Antibody recognition of biphenyl 2,3-dioxygenase

The target is biphenyl 2,3-dioxygenase, or a portion of it: MGEFVTVGKASNVPEGEFLVAELDGQNVVVAHVEGEFCAIGEECHHAGGPLGDGTLDGWEIECPWHASRFDVRTGEATMPPATEPVPTYAVMIDGDDIQVASA

The starting antibody Fv, with heavy (HC) and light (LC) chains each numbered sequentially: VH: QVQLVQSGAEVKKPGASVKVSCKASGYFSDYYLINWMRQAPGQGLEWMGWIINYGGRTKYADKFQGRVTFTLDTSISTAYMELSRLRSDDTAVYYCARLEDGEVYFKYWGQGTLVTVSS VL: DVVMTQSPLSLPVTLGQPASISCRSSQSLLSSNGNTYLHWYLQKPGQSPQLLIYKASNRASGVPDRFSGSGSGTDFTLKISRVEAEDVGVYYCMQYRKTPPTFGQGTKLEIK

Co-folded model of the target and the binder:
């Protein structure tokens, strides 16, 4: 597990929203759903599309290019055309700080 | 090989709605998206959104959210774009274009449908 | 939204001479996968747009080799080595790195 890095403030990411942050040169989506913060890789596995430009619907984020969906908790592809998962990242909340680490 | 044939030109009054069809033929991947663009007279192109052939899913450009509806009848391979509460600045040629699986550029375009909104 | 700026907007060219069109994006179009999501279209008079170049430098099927694209990041160029009469029309760059996809204003190429 990599070192935790502060990527934003929890107060700036309301329920049902997400932010995009950079960790070690890679973009990460950090989503706030049902009181939990989850983090997955921002690059859609299907064609490399930007999940950060996508839509968060419950626990799923939808890629804006080809409408693949991924579960933000597990990184698993939940709707085609994508079939392979995106990476997950560890998240902890320290006060108002959102901290993320590579797994 | 892939062809997109659109419905004919329309003349509408402000406040009305228009529904443009786009029939696709030729090779079909398992998943394809029909994108809609428009081009006002003498101006450039503007993206309106897409519909995918699976699960009824759509994406609308923010400018058109709440005024445009995309539908797709897969049994006849025909997409529809309906734009409501028309204004004079909605006068444009409306295009459908197919976004192929794995690609983010529009290789195949319909011939365009002129919608004229005038009082 | 990513703003795409083309220059020139009007391009009169003598038959057989080269032509060059510039496109600049307000944000980098390079993805971490190494692809650059900048595309070029030609809209001939009275026709719908047709794809010329995809991903900055790849010619679409059937496009003559006198057309070439170059650039990366934010600055891109479409070149025609020898302009022919059939090349008349409006040229658009388009990005689809970010949603919404956006087009340049267009460059109208005319013969002399």

All structures and outcomes here are computed predictions, untested by measurement.

Variant 1. Tyrosine in place of HC Leu33 is a predicted loss for binding. The leucine, in CDR-H1, rests against target His66. The larger ring may not fit there, but the variant cannot be placed reliably on the target. The starting design remains the running best.

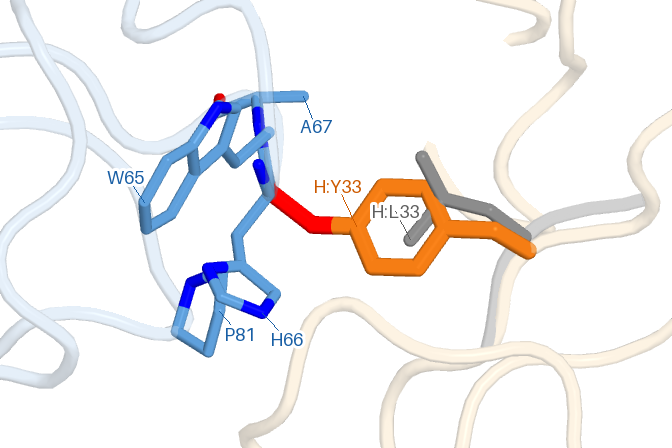
Tyrosine in place of HC Leu33 near target Trp65, His66 and Ala67, with the old side chain gray, the new orange and target residues blue. The close-ups each come from a single predicted structure, whose polar contacts are dashed; the description keeps to bonds found in a majority of the models.

Variant 2. Note on asparagine in place of LC Ser31 and isoleucine in place of LC Thr99: predicted binding goes up. The serine only grazes target Gly48, whereas the longer amide hydrogen-bonds to its backbone. Isoleucine packs against target Asp53 and Pro64, giving up a backbone bond to Asp53. Together the swaps appear to outweigh two hydrogen bonds lost from CDR-H3, and both are carried forward.

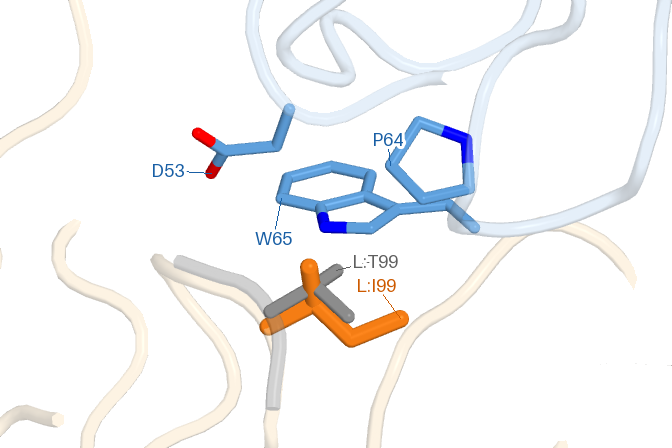
Isoleucine in place of LC Thr99, with target Asp53, Pro64 and Trp65.

Variant 3. Model output for alanine in place of HC Gly102 and glutamine in place of LC Arg97: greatly impaired binding. Both original residues touch the target only lightly, and no dependable complex emerges, so contacts do not explain the loss. Neither swap is kept.

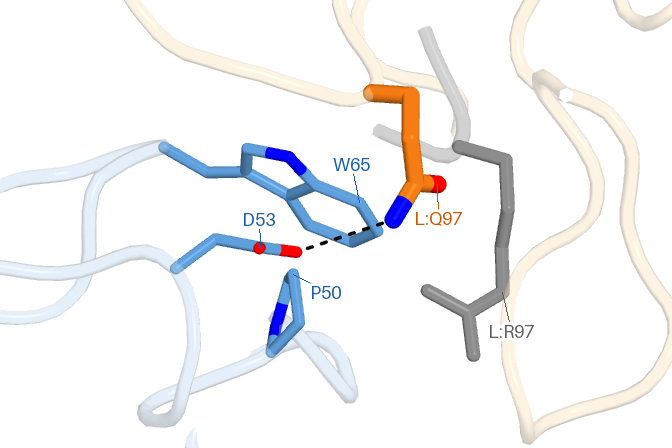
Glutamine in place of LC Arg97, with target Pro50, Asp53 and Trp65.

Variant 4. With histidine in place of HC Gly102 and methionine in place of LC Tyr37, one would expect tighter binding than with the running best. Where glycine only skims target His46, the imidazole packs against it and forms a hydrogen bond. Methionine preserves contact with target Trp65, which gains packing from LC Asn31 and a bond from the LC Arg97 backbone. Either swap could be responsible, and both are kept.

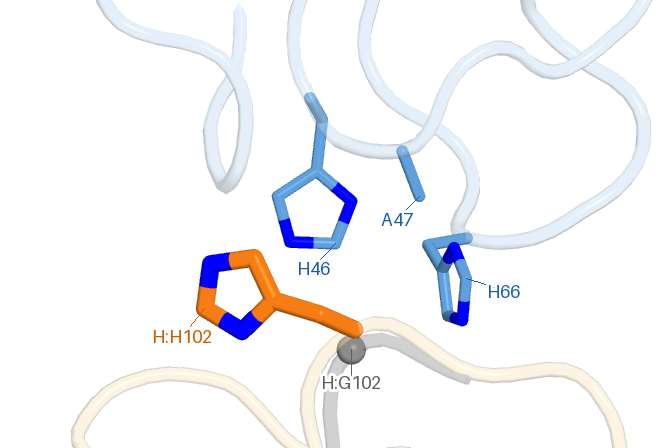
Histidine in place of HC Gly102, with target His46, Ala47 and His66.

Variant 5. If the binder takes tyrosine in place of LC Asn31 and threonine in place of LC Ile99, its complex is predicted to form less readily. Tyrosine extends its contacts to target Gly49 and Pro50, but threonine scarcely reaches target Pro64, and LC Asn33 and LC Arg97 lose hydrogen bonds. The local gain apparently fails to repay these losses, and both swaps are dropped.

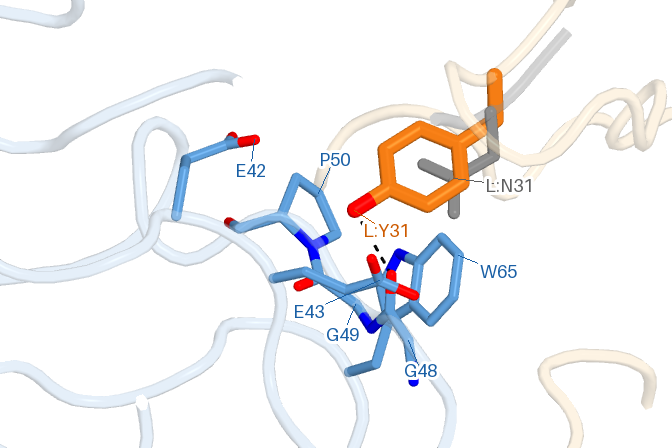
Tyrosine in place of LC Asn31, with target Gly48, Gly49, Pro50 and Trp65.

Variant 6. Leucine in place of HC Tyr31, with glutamine in place of HC Leu99, is a large predicted loss for binding. Tyrosine covers target Pro80 and Pro81, while leucine reaches only Pro81. Aromatic rings pair well with prolines, so this may cost more than glutamine gains by bonding to the target Trp65 backbone. The running best stands.

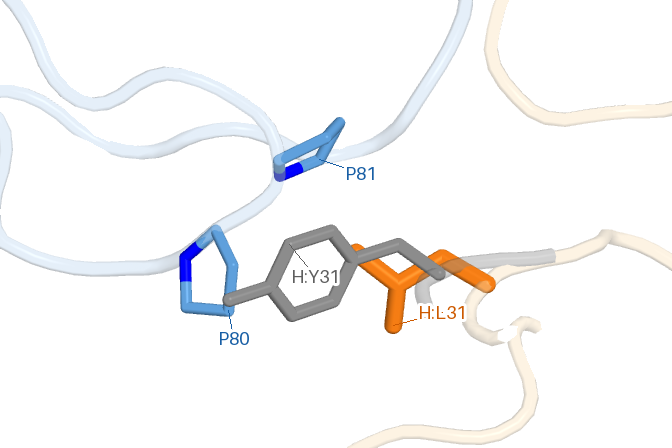
Leucine in place of HC Tyr31, with target Pro80 and Pro81.

Variant 7. Note on glutamine in place of HC Leu33 and glycine in place of HC His102: modelled binding goes down. Glutamine trades packing against target His66 for a hydrogen bond to the target Trp65 backbone, and glycine surrenders the hold on target His46. Poorer cover of both histidines is a plausible cause. Neither swap is retained.

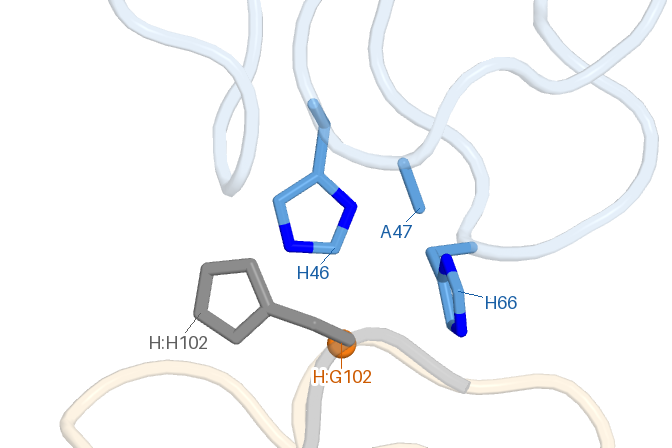
Glycine in place of HC His102, with target His46, Ala47 and His66.

Variant 8. Model output for threonine in place of HC Gly55: severely impaired binding. This CDR-H2 glycine has no steady partner, and threonine merely brushes target Met79. Elsewhere, LC Arg97 loses its bond to target Trp65, and LC Lys98 its salt bridge to target Asp53. The loop may need a backbone shape that favors glycine, which stays.

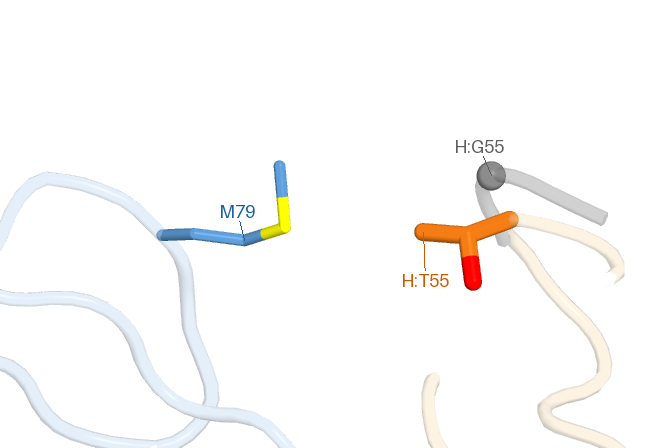
Threonine in place of HC Gly55 near target Met79, with the old binder laid onto the new pose.

Variant 9. With glutamine in place of HC Arg57 and arginine in place of LC Lys98, one would expect weaker binding than with the running best. HC Arg57 forms a salt bridge with target Glu62, bonds to the target Ala67 backbone and leans on target Met79; the shorter, neutral glutamine only packs against Glu62. The new LC arginine keeps the bridge to target Asp53, which hints at the HC swap without isolating it. Both are discarded.

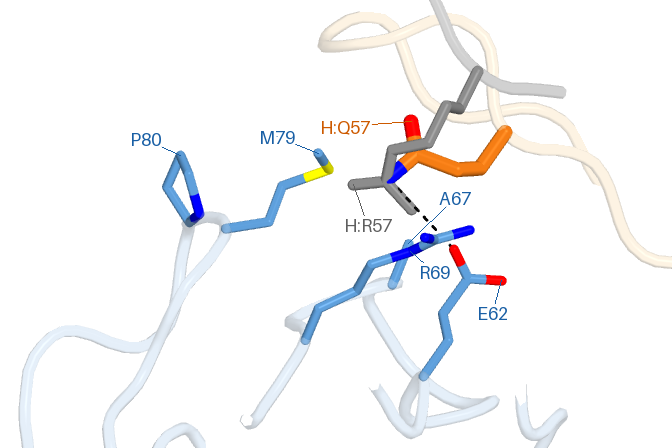
Glutamine in place of HC Arg57, with target Glu62, Ala67, Arg69 and Met79.

Variant 10. Given phenylalanine in place of HC Gly55 and tryptophan in place of LC Met37, the complex is expected to form less readily. Phenylalanine, like glycine, finds no steady partner. Tryptophan still meets target Trp65, but LC Asn31 and LC Arg97 lose their contacts with that residue, possibly through crowding. The running best is unchanged.

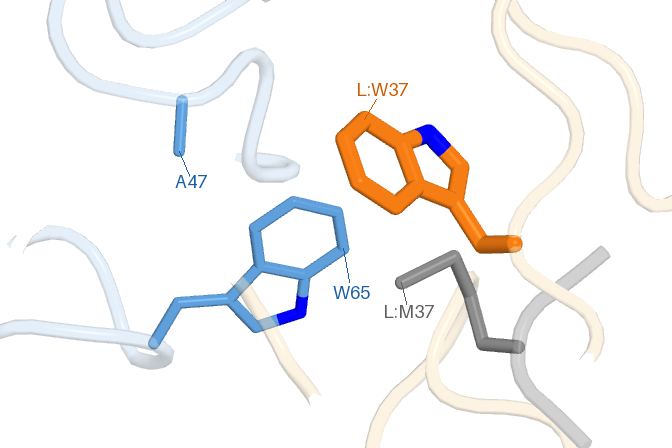
Tryptophan in place of LC Met37, with target Ala47 and Trp65.

Variant 11. Asparagine in place of HC Glu103 is a large computed loss for binding. The backbone hydrogen bond from this position to target His66 disappears, HC His102 releases target His46, and HC Tyr31 leaves target Pro80. The glutamate may help set the shape of CDR-H3, and it is retained.

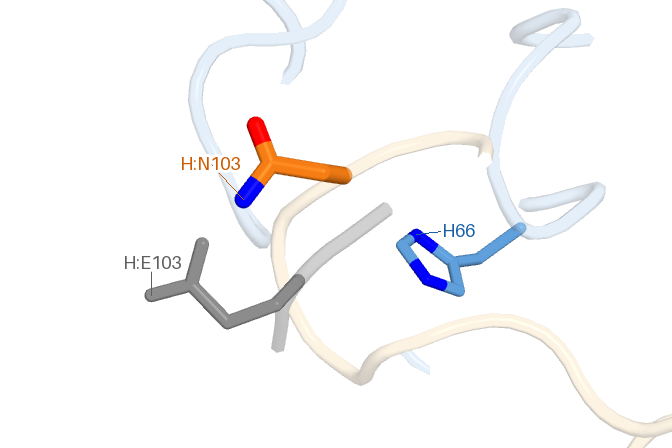
Asparagine in place of HC Glu103, with target His66.

Variant 12. Note on threonine in place of HC Glu103 and leucine in place of LC Asn33: predicted binding falls sharply. Threonine preserves the backbone bond to target His66. Leucine lies against target Glu43 but cannot replace the amide's bond to the target Ala47 backbone, and LC Asn31 loses target Gly48 and Trp65. Disruption of this polar CDR-L1 network may contribute. Neither swap is kept.

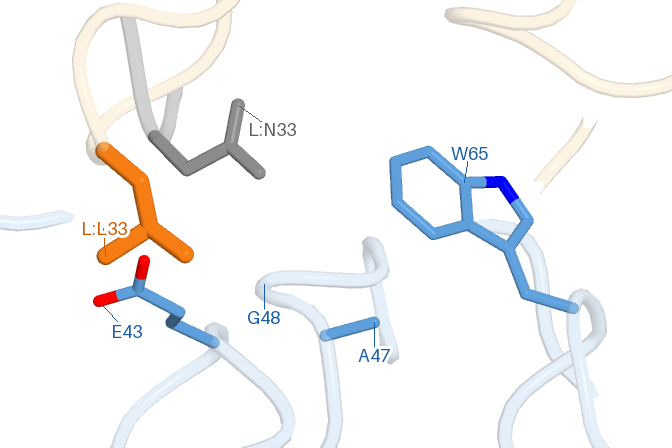
Leucine in place of LC Asn33, with target Glu43, Ala47, Gly48 and Trp65.

Variant 13. Model output for arginine in place of HC Tyr31: greatly impaired binding. The variant has no trustworthy placement, but a flexible, charged chain is probably a poor substitute for a ring lying on target Pro80 and Pro81. Tyrosine stays.

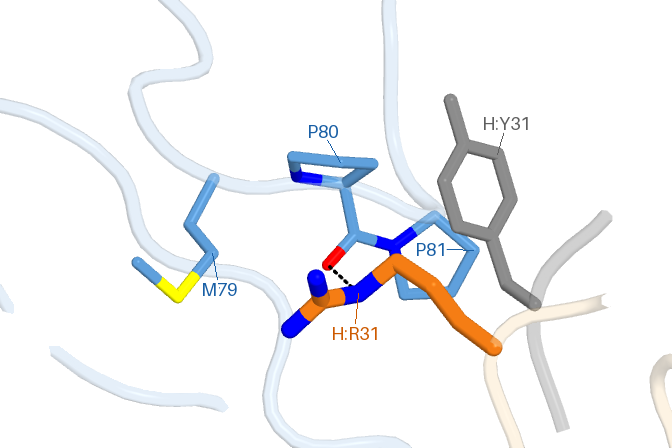
Arginine in place of HC Tyr31, with target Met79, Pro80 and Pro81.

Variant 14. With serine in place of LC Lys98, one would expect far tighter binding than with the running best. Lysine packs against target Asp53 and forms a salt bridge with it, whereas serine makes no steady contact. The benefit seems indirect: HC Trp50 gains a bond to the target Trp65 backbone and packing against target His66, and HC Tyr31 reaches target Thr83. HC Arg57 escapes the like charge of target Arg69, though it loses target Glu62. A shorter side chain may let the interface settle differently. The swap is carried forward.

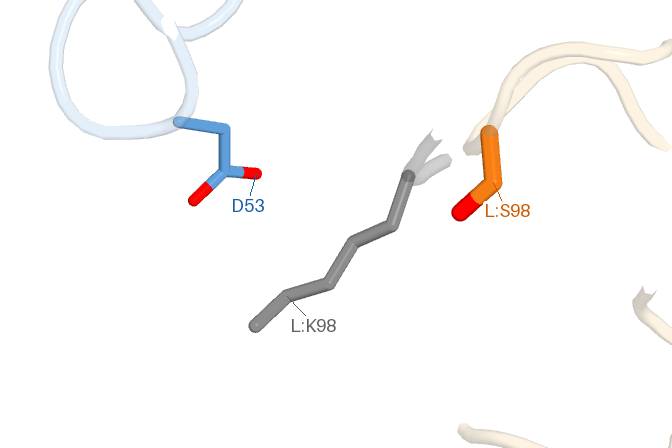
Serine in place of LC Lys98, with target Asp53.

Variant 15. If the binder takes glycine in place of HC His102 and serine in place of LC Asn31, its complex is predicted to form much less readily. Hydrogen bonds to the backbone of target His46 and Gly48, and packing against target His46 and Trp65, dwindle to glancing contacts. The smaller residues seem to lack the reach, and neither is kept.

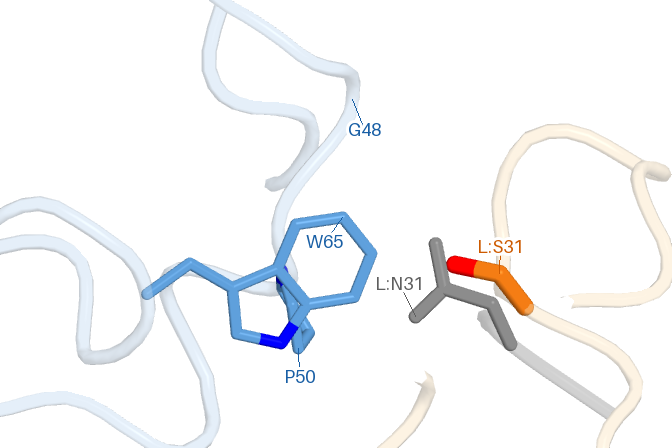
Serine in place of LC Asn31, with target Gly48, Pro50 and Trp65.

Variant 16. Lysine in place of HC Tyr54, with valine in place of LC Tyr96, is a large predicted loss for binding. The HC ring covers target Met79 and Pro80, while the LC tyrosine packs against and hydrogen-bonds to target His66. Either loss could matter, but the new complex is too uncertain to interpret. Both tyrosines stay.

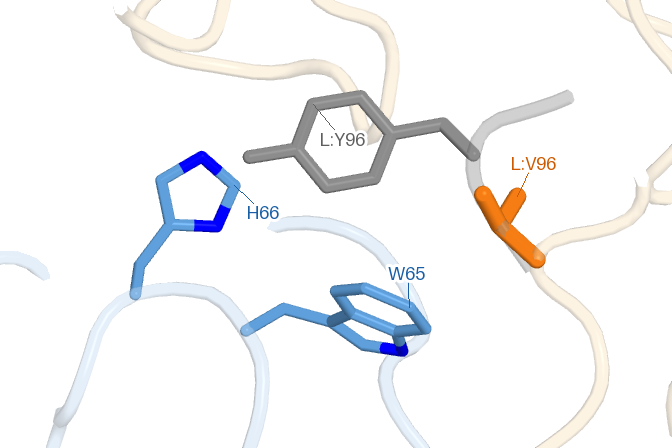
Valine in place of LC Tyr96, with target Trp65 and His66.

The overall best is variant 14, predicted to bind far better than the start. It carries HC His102, LC Asn31, LC Met37, LC Ser98 and LC Ile99.

Its sequence is: VH: QVQLVQSGAEVKKPGASVKVSCKASGYFSDYYLINWMRQAPGQGLEWMGWIINYGGRTKYADKFQGRVTFTLDTSISTAYMELSRLRSDDTAVYYCARLEDHEVYFKYWGQGTLVTVSS VL: DVVMTQSPLSLPVTLGQPASISCRSSQSLLNSNGNTMLHWYLQKPGQSPQLLIYKASNRASGVPDRFSGSGSGTDFTLKISRVEAEDVGVYYCMQYRSIPPTFGQGTKLEIK

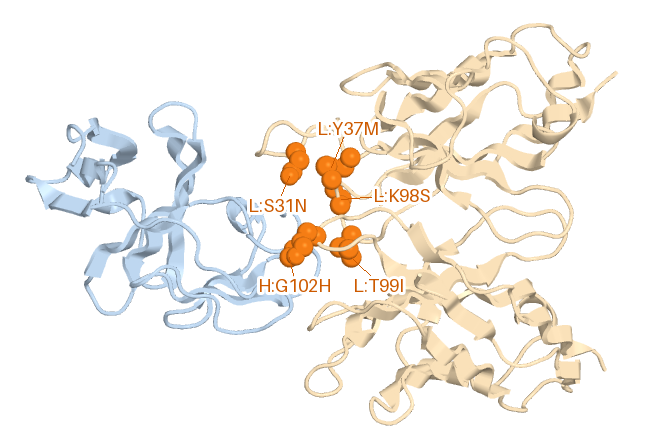
The final complex, with the target pale blue, the binder pale orange and side chains that differ from the start as orange spheres.

The predictions favor a binder that surrounds target Trp65 and His66 with nonpolar and aromatic side chains: HC Val104, LC Met37 and LC Ile99 on the tryptophan, and HC Leu33, HC Trp50, HC Leu99 and LC Tyr96 on the histidine. They favor rings at HC 31 and HC 54 over target Met79, Pro80 and Pro81. Exposed target backbone suits polar side chains long enough to reach it, as at HC Arg57, HC His102 and LC Asn31. At LC 98, a small serine is preferred even at the price of a salt bridge.

Single swaps argue against tyrosine at HC 33, arginine at HC 31, threonine at HC 55 and asparagine at HC 103. Paired swaps caution, less firmly, against bulky rings at LC 31 and LC 37 and a nonpolar residue at LC 33. Overall, the predictions favor side chains that fit their own site while letting their neighbors keep hold of the target.